One tyrosine stands out at this site: an aromatic side chain on a helix of the target, with acidic residues nearby and a strand rich in greasy side chains alongside. The target is a bacterial HicB family protein; HicB proteins are best known as the antitoxin halves of toxin-antitoxin pairs. The binder is an antibody Fv, one heavy-chain and one light-chain variable domain.

Target: MKYLDYKGYTGSIEYNHDDNLLYGKVLGIQGLISYEGLTGQELENDFKEAINVYLADCKEAGKTPEKPYKGSFNVRISASLHQKAALLAREAKMSLNNFVAESIRLRVTKEKV
Starting binder: VH: QVQLVQSGAEVKKPGSSVKVSCKASGGLFSLYIFSWVRQAPGQGLEWMGWILPVFGITNYAQKFQGRVIITADESSNTAYMELNSLKSEDTAVYYCAKQKIQYILIDTGLGPGFIRIWGQGTMVTVSS VL: DIVLTQTPLSLPVSLGDQASISCRSSQSLLSSDGENYLHWYLQKPGQSPKLLIYKSDNRFSGVPDRFSGSGSGTDFTLKISRVEAEDLGVYFCSQGVSDEVITFGAGTKLELK

The predicted pose of the binder on its target:
Amino acid sequence: MKYLDYKGYTGSIEYNHDDNLLYGKVLGIQGLISYEGLTGQELENDFKEAINVYLADCKEAGKTPEKPYKGSFNVRISASLHQKAALLAREAKMSLNNFVAESIRLRVTKEKV
Amino acid sequence: QVQLVQSGAEVKKPGSSVKVSCKASGGLFSLYIFSWVRQAPGQGLEWMGWILPVFGITNYAQKFQGRVIITADESSNTAYMELNSLKSEDTAVYYCAKQKIQYILIDTGLGPGFIRIWGQGTMVTVSS
Amino acid sequence: DIVLTQTPLSLPVSLGDQASISCRSSQSLLSSDGENYLHWYLQKPGQSPKLLIYKSDNRFSGVPDRFSGSGSGTDFTLKISRVEAEDLGVYFCSQGVSDEVITFGAGTKLELK
């Protein structure tokens, strides 16, 4: 397992050798939800607790929780790559956006993420 | 074990400034809130403010607003507290402290938390 | 701001006594996650404070089981079942339920008669 998952949030798993401490943070949000533990079980419990308290506070305050990964983002690529992608999208009878989305899908599927 | 190591004791004149450093061991510096708390001789604990290094966000106790500046240097894992316009009543031990906090979100604010680890303290004496 | 009132301010004891320290909050410290964010620290002579109890009743790692915390909402208690010499010092309660301010009680000095 490369990541923690809980209630739609994905969390990293890192190891600090100097402190013999497992730690991480929730990915894909602007803020910070962090957690730590001396064992994998402690780490997972702390991760779930951090998310639970965040969601409870949002509900009490009437606030919508920050959602990771909205499906829209900006990229910058070389002019040459841009031209090649646009020409290939045209040959495939699809928009550049759809060509890029399909290309990302294929790469993600190949890596079995 | 994470440790917080503070700079040494200082003797200052009224009207001057002091800057205390707090170096965190380990690689987790930017993910924690660091608080500064002082204790005058024979007195209780007084929270001064905190910094979240990853976002450069600070919050200061009203009493110290305008006199305290809390900063962080992620490259050296070091937090700093500068107190200006020193008076004799600023004579105290100044502690840095690592705060456990569950979440920080820009439009939601801070989740609940507590101080987990304290530095050894830095005595600042303000005398004529 | 949340005000924490500790009683007593001085608690003379003999070794082996049971000790009880009270902390009363001006506002409820019960968070939306169902936990009370009231914490206890011990400051031994010449030392920095150290965490004993977090979230009302959880002993921090390495804290002997003769220490226990209890309470909810506005009223909290720290108990020491059998006082030992190493327990002498000043006990502080602290709260962190508000995202703006940390506050401390005035302290209770546990000292020999």

That tyrosine is Y54 of the target. Residues are numbered sequentially along each chain, not by an antibody scheme. Everything here, structures and outcomes alike, comes from computation on modelled interfaces; nothing was measured at the bench. "The template" means the best design so far, and at the outset it is the starting binder, whose placement on the target the model can't settle. Its contacts are therefore unknown.

### Step 1: heavy-chain Y32E/Y103P

The complex formed by the target and the binder bearing Y32E/Y103P is likely looser than with the template, so neither change is kept. Y32 sits in CDR-H1 and Y103 in CDR-H3. No reliable contacts are available before or after. Both changes remove an aromatic ring, and one adds a negative charge near an acidic target, which may be what hurts, but the pair can't be separated here.

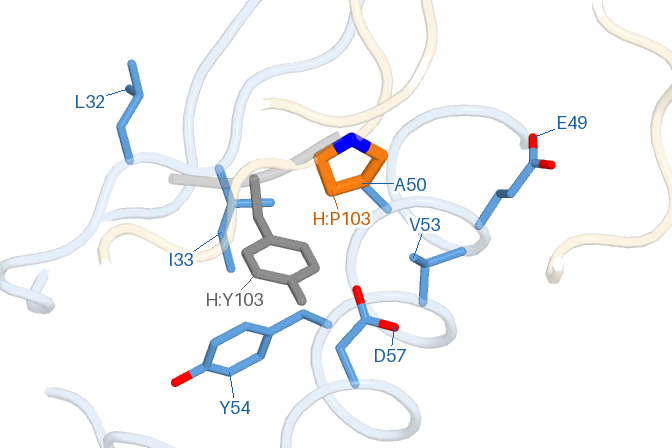
Close-up of heavy-chain Y103P near target residues I33, V53, Y54 and D57, with the old side chain gray, the new one orange and the target blue. Only one of the repeated predictions is pictured each time, with dashes for its possible hydrogen bonds; a bond that most other predictions lack is treated as absent in the text.

### Step 2: heavy-chain L28D/L31W

With L28D/L31W installed, the binder is predicted to prove equivalent, and the template stays as it was. Both residues are in CDR-H1. One change swaps a greasy side chain for an acid, the other enlarges a greasy side chain into an aromatic one. The model gives no dependable placement for either, so nothing shows whether they cancel out or simply don't matter.

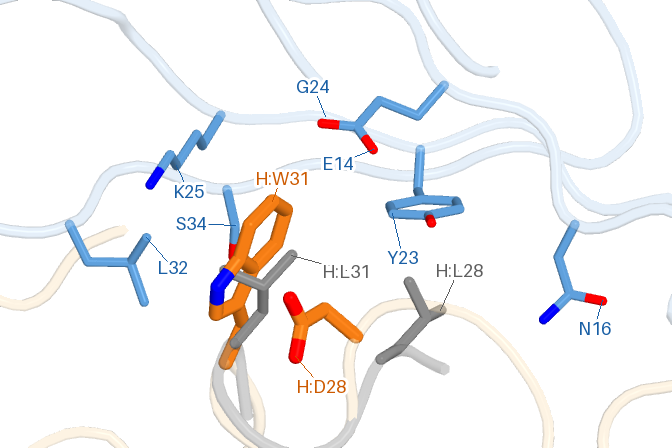
Close-up of heavy-chain L28D and L31W, with target residues E14, N16, Y23, K25 and L32.

### Step 3: heavy-chain P112M

After P112M, the binder is expected to show a loss in affinity relative to the template, which is retained. P112 lies late in CDR-H3. Neither version has a trustworthy position on the target. A tentative inference is that methionine's long, flexible side chain suits this spot less well than compact, rigid proline.

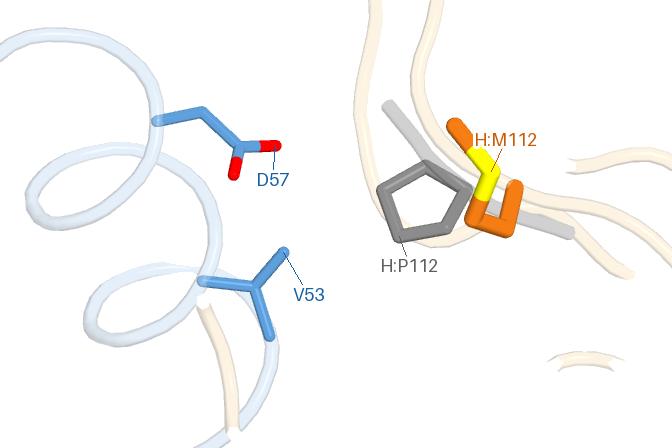
Close-up of heavy-chain P112M beside target residues V53 and D57.

### Step 4: heavy-chain G27Q/Y103I

The complex formed by the target and the binder bearing G27Q/Y103I is likely looser than with the template, and both changes are dropped. G27Q puts a polar side chain in CDR-H1 where there was none; Y103I keeps a greasy side chain in CDR-H3 but loses the ring and its hydroxyl. Contacts are again unresolved. Losing the tyrosine may matter, as it may have in step 1, yet each time a second change came with it.

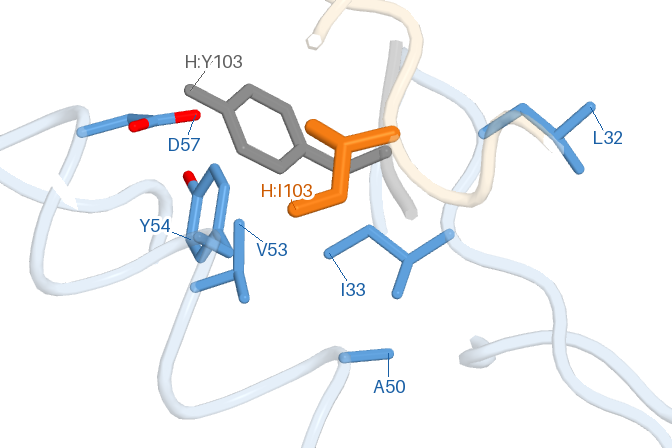
Close-up of heavy-chain Y103I with target residues I33, A50, V53, Y54 and D57.

### Step 5: heavy-chain V54I, light-chain D33V

With heavy-chain V54I and light-chain D33V installed, the binder is predicted to prove equivalent to the template, which carries on unchanged. In this model, I54 in CDR-H2 has no lasting contact with the target, while V33 in CDR-L1 rests against the target's N52 and V53. What D33 was doing before is unknown, so the new contact can't be counted as a net gain.

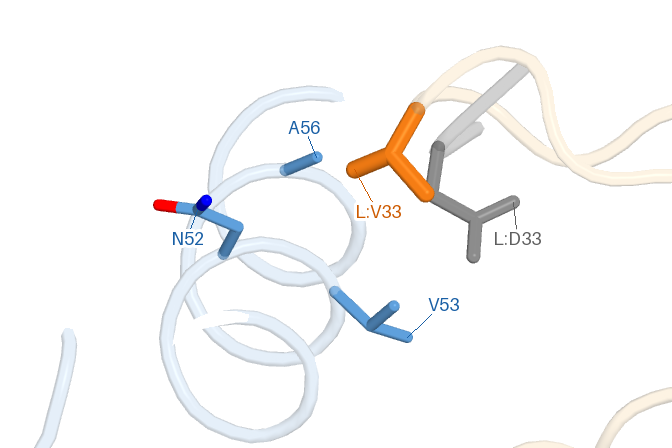
Close-up of light-chain D33V near target residues N52, V53 and A56.

### Step 6: heavy-chain L31I/R116L

After L31I/R116L, the binder is expected to show parity in affinity with the template, and neither change is adopted. L31I, in CDR-H1, merely reshapes a greasy side chain. R116L, in CDR-H3, is more drastic, since it deletes a positive charge. With no settled contacts on either side of the comparison, the flat result can't be explained.

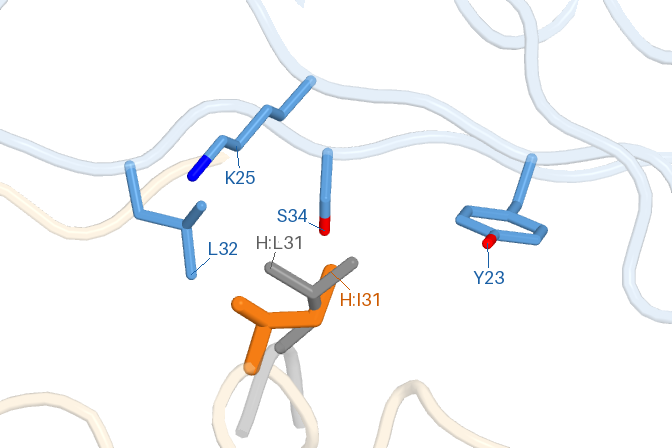
Close-up of heavy-chain L31I with target residues Y23, K25, L32 and S34.

### Step 7: heavy-chain L31W/P112V

The complex formed by the target and the binder bearing L31W/P112V is likely no different from that of the template, which stays. Here W31 does find a place, against the target's Y23, G24, K25 and L32, while V112 has no steady partner. Broad aromatic contact evidently doesn't guarantee a predicted gain.

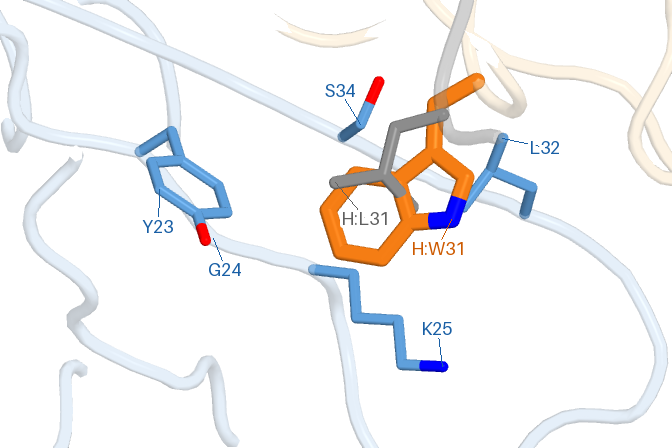
Close-up of heavy-chain L31W against target residues Y23, G24, K25 and L32.

### Step 8: heavy-chain Y32F

With Y32F installed, the binder is predicted to prove far superior, so F32 joins the template. The change in CDR-H1 removes just a hydroxyl group. Even so, F32 makes no steady contact with the target, so direct contacts don't explain the jump. The benefit may come from a less polar side chain suiting its surroundings within the binder.

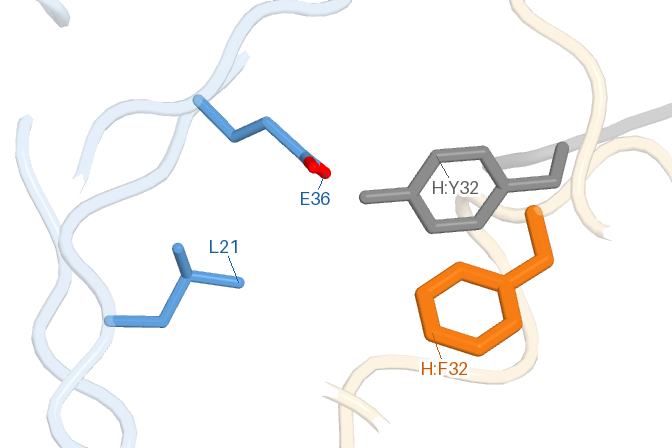
Close-up of heavy-chain Y32F, with target residues L21 and E36.

### Step 9: heavy-chain F32H

After F32H, the binder is expected to show a large loss in affinity relative to the template, and F32 stays. Histidine keeps an aromatic ring but is much more polar, and its placement is no longer reliable. Taken with step 8, this suggests the position favors a nonpolar ring, even without a lasting target contact.

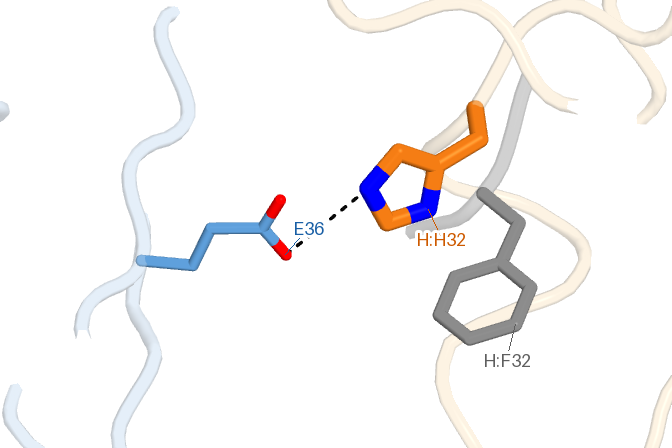
Close-up of heavy-chain F32H near target residue E36.

### Step 10: light-chain E35N

The complex formed by the target and the binder bearing light-chain E35N is likely much looser than with the template, so E35 remains. E35, in CDR-L1, has no steady target contact; N35 only grazes E49 and V53. The visible losses are in the heavy-chain: K100's hydrogen bond to the backbone of S34, Y103's packing on I33 and L105's on I29. F32 and F55 pick up contacts with E36 and L32, evidently without making up for it. How a light-chain change leads to this isn't clear.

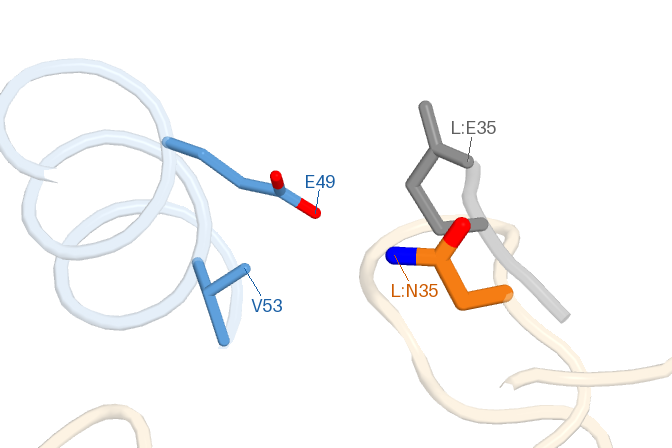
Close-up of light-chain E35N with target residues E49 and V53.

### Step 11: heavy-chain Q102A

With Q102A installed, the binder is predicted to prove far inferior, and the template keeps Q102. This CDR-H3 glutamine packs on the target's A50 and V53; alanine reaches only A50. The K100 bond to S34 and L105's contact with I29 vanish too. The likely reason is that alanine is too short to fill the space.

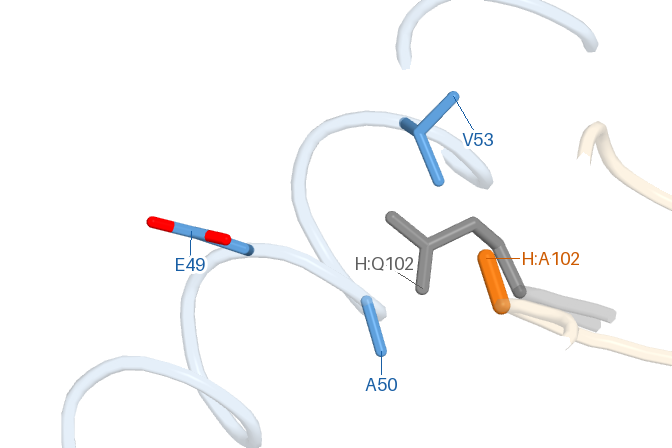
Close-up of heavy-chain Q102A against target residues E49, A50 and V53.

### Step 12: heavy-chain I104Y/R116H

After I104Y/R116H, the binder is expected to show a large loss in affinity relative to the template, which is unchanged. Position 104 keeps its backbone-to-backbone hydrogen bond with L32. R116, however, forms salt bridges with the target's E36 and D46, and H116 merely brushes E36. Weaker positive charge is a plausible cause, though I104Y can't be cleared.

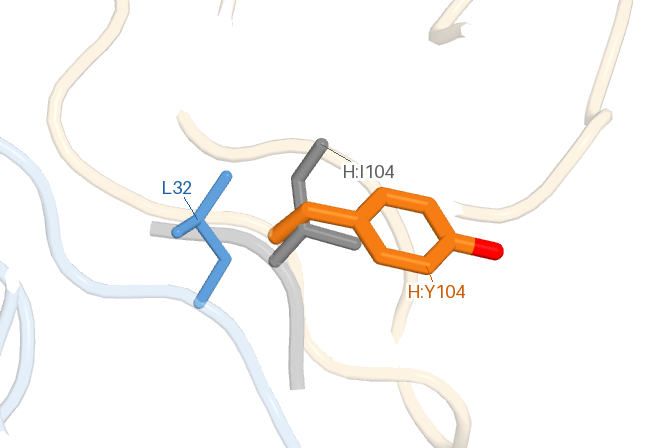
Close-up of heavy-chain I104Y beside target residue L32.

### Step 13: heavy-chain L31I/L105W

The complex formed by the target and the binder bearing L31I/L105W is likely much looser than with the template, so both leucines stay. W105 actually gains contacts, reaching I33 and hydrogen-bonding E66 while still touching I29, G31 and Y54. I31 trades Y23 for L32 and S34. T108 loses its packing on Y54. The bulk of tryptophan may disturb the fit, but the pairing leaves that open.

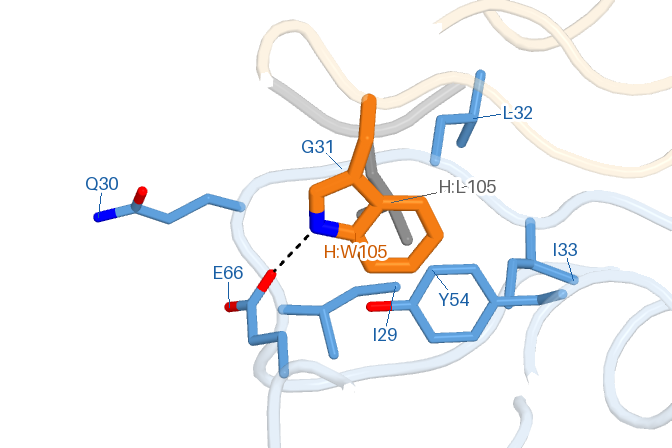
Close-up of heavy-chain L105W with target residues I29, G31, I33, Y54 and E66.

### Step 14: heavy-chain R116N

With R116N installed, the binder is predicted to prove far inferior, and R116 is retained. This time the change stands alone. Arginine's salt bridges with E36 and D46 go, and asparagine has no dependable position. The natural inference is that this acidic pair wants a positive charge, which asparagine lacks.

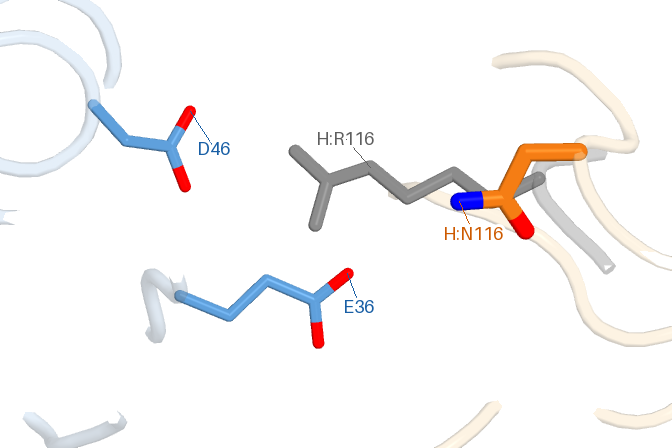
Close-up of heavy-chain R116N facing target residues E36 and D46.

### Step 15: heavy-chain L28R/L31I

After L28R/L31I, the binder is expected to show a gain in affinity over the template, so R28 and I31 join F32 in it. L28 packs on N16, L21 and Y23; R28 keeps Y23 and adds a salt bridge with E14. I31 exchanges K25 for L32 while holding Y23. The new charge pairing is the likeliest contributor, but the two changes aren't separated.

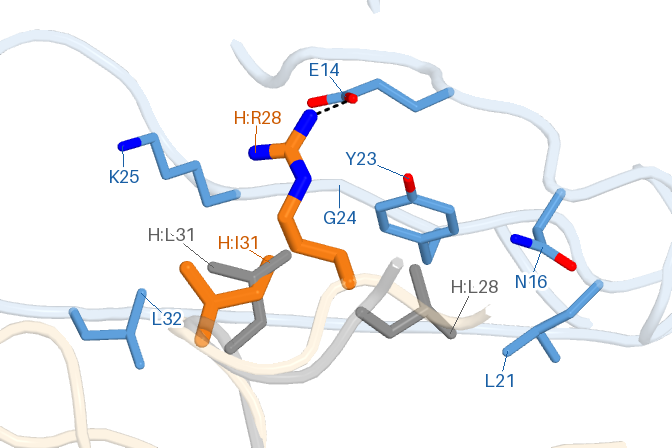
Close-up of heavy-chain L28R and L31I with target residues E14, N16, L21, Y23 and L32.

### Step 16: heavy-chain Q102A

The complex formed by the target and the binder bearing Q102A is likely much looser than with the template, now the one carrying R28, I31 and F32. Q102 therefore stays. As in step 11, alanine loses V53 and keeps A50. L105 again lets go of I29, and I106 loses its backbone hydrogen bond and packing with Q30. The shorter side chain remains the simplest explanation.

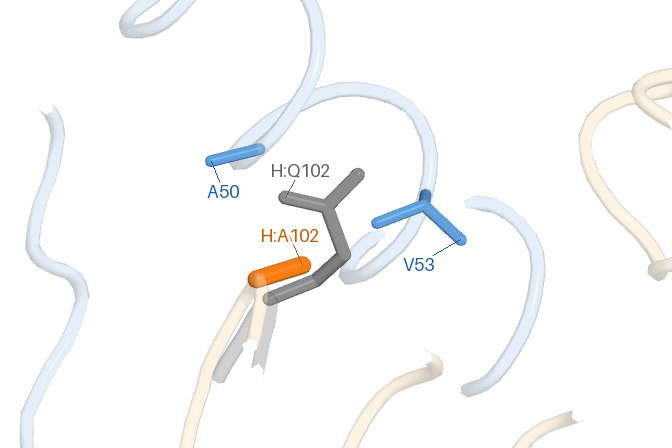
Close-up of heavy-chain Q102A with target residues A50 and V53.

### What this target wants from a binder

The best design overall is the one from step 15, carrying heavy-chain L28R, L31I and Y32F. It is predicted to be far better than the starting binder, with moderate confidence in its modelled interface.

Final binder: VH: QVQLVQSGAEVKKPGSSVKVSCKASGGRFSIFIFSWVRQAPGQGLEWMGWILPVFGITNYAQKFQGRVIITADESSNTAYMELNSLKSEDTAVYYCAKQKIQYILIDTGLGPGFIRIWGQGTMVTVSS VL: DIVLTQTPLSLPVSLGDQASISCRSSQSLLSSDGENYLHWYLQKPGQSPKLLIYKSDNRFSGVPDRFSGSGSGTDFTLKISRVEAEDLGVYFCSQGVSDEVITFGAGTKLELK

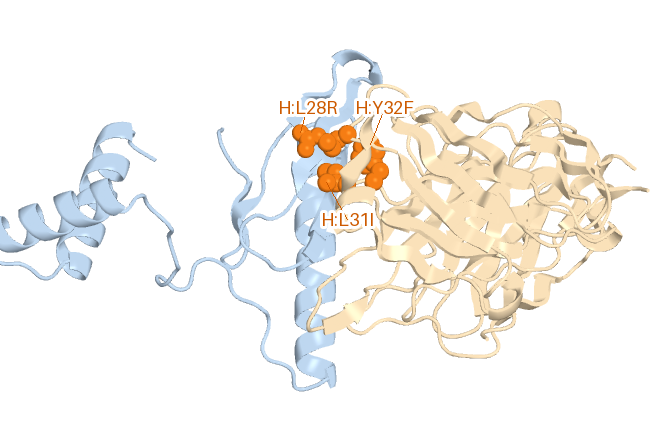
The whole final complex, with the target pale blue, the binder pale orange and the side chains that differ from the start shown as orange spheres.

The predictions favor a long CDR-H3 doing most of the work. Positive side chains suit the target's acids: R116 and K98 pair with E36, and R116 and K100 with D46. R116 is the best supported, since asparagine alone there is costly; the flat result for R116L came before any reliable pose. Q102 should keep its length to reach V53. Y103 meets I33, V53, Y54 and D57, and both replacements did worse, though each had a partner change. L105 fits against I29, G31 and Y54, and tryptophan there is a doubtful bet.

In CDR-H1, position 32 favors phenylalanine over tyrosine or histidine, for reasons the contacts don't show. An arginine at 28 can pair with E14, and a modest greasy residue at 31 suits Y23 and L32, though their gain came jointly. On the light-chain, S32 and K55 engage D57 and E49, while E35 is best left alone.

What to avoid, on these predictions, is removing positive charge facing E36 and D46, trimming Q102, or making position 32 more polar. Extra contacts alone are no safe guide either: W31 and W105 both made plenty without a predicted gain.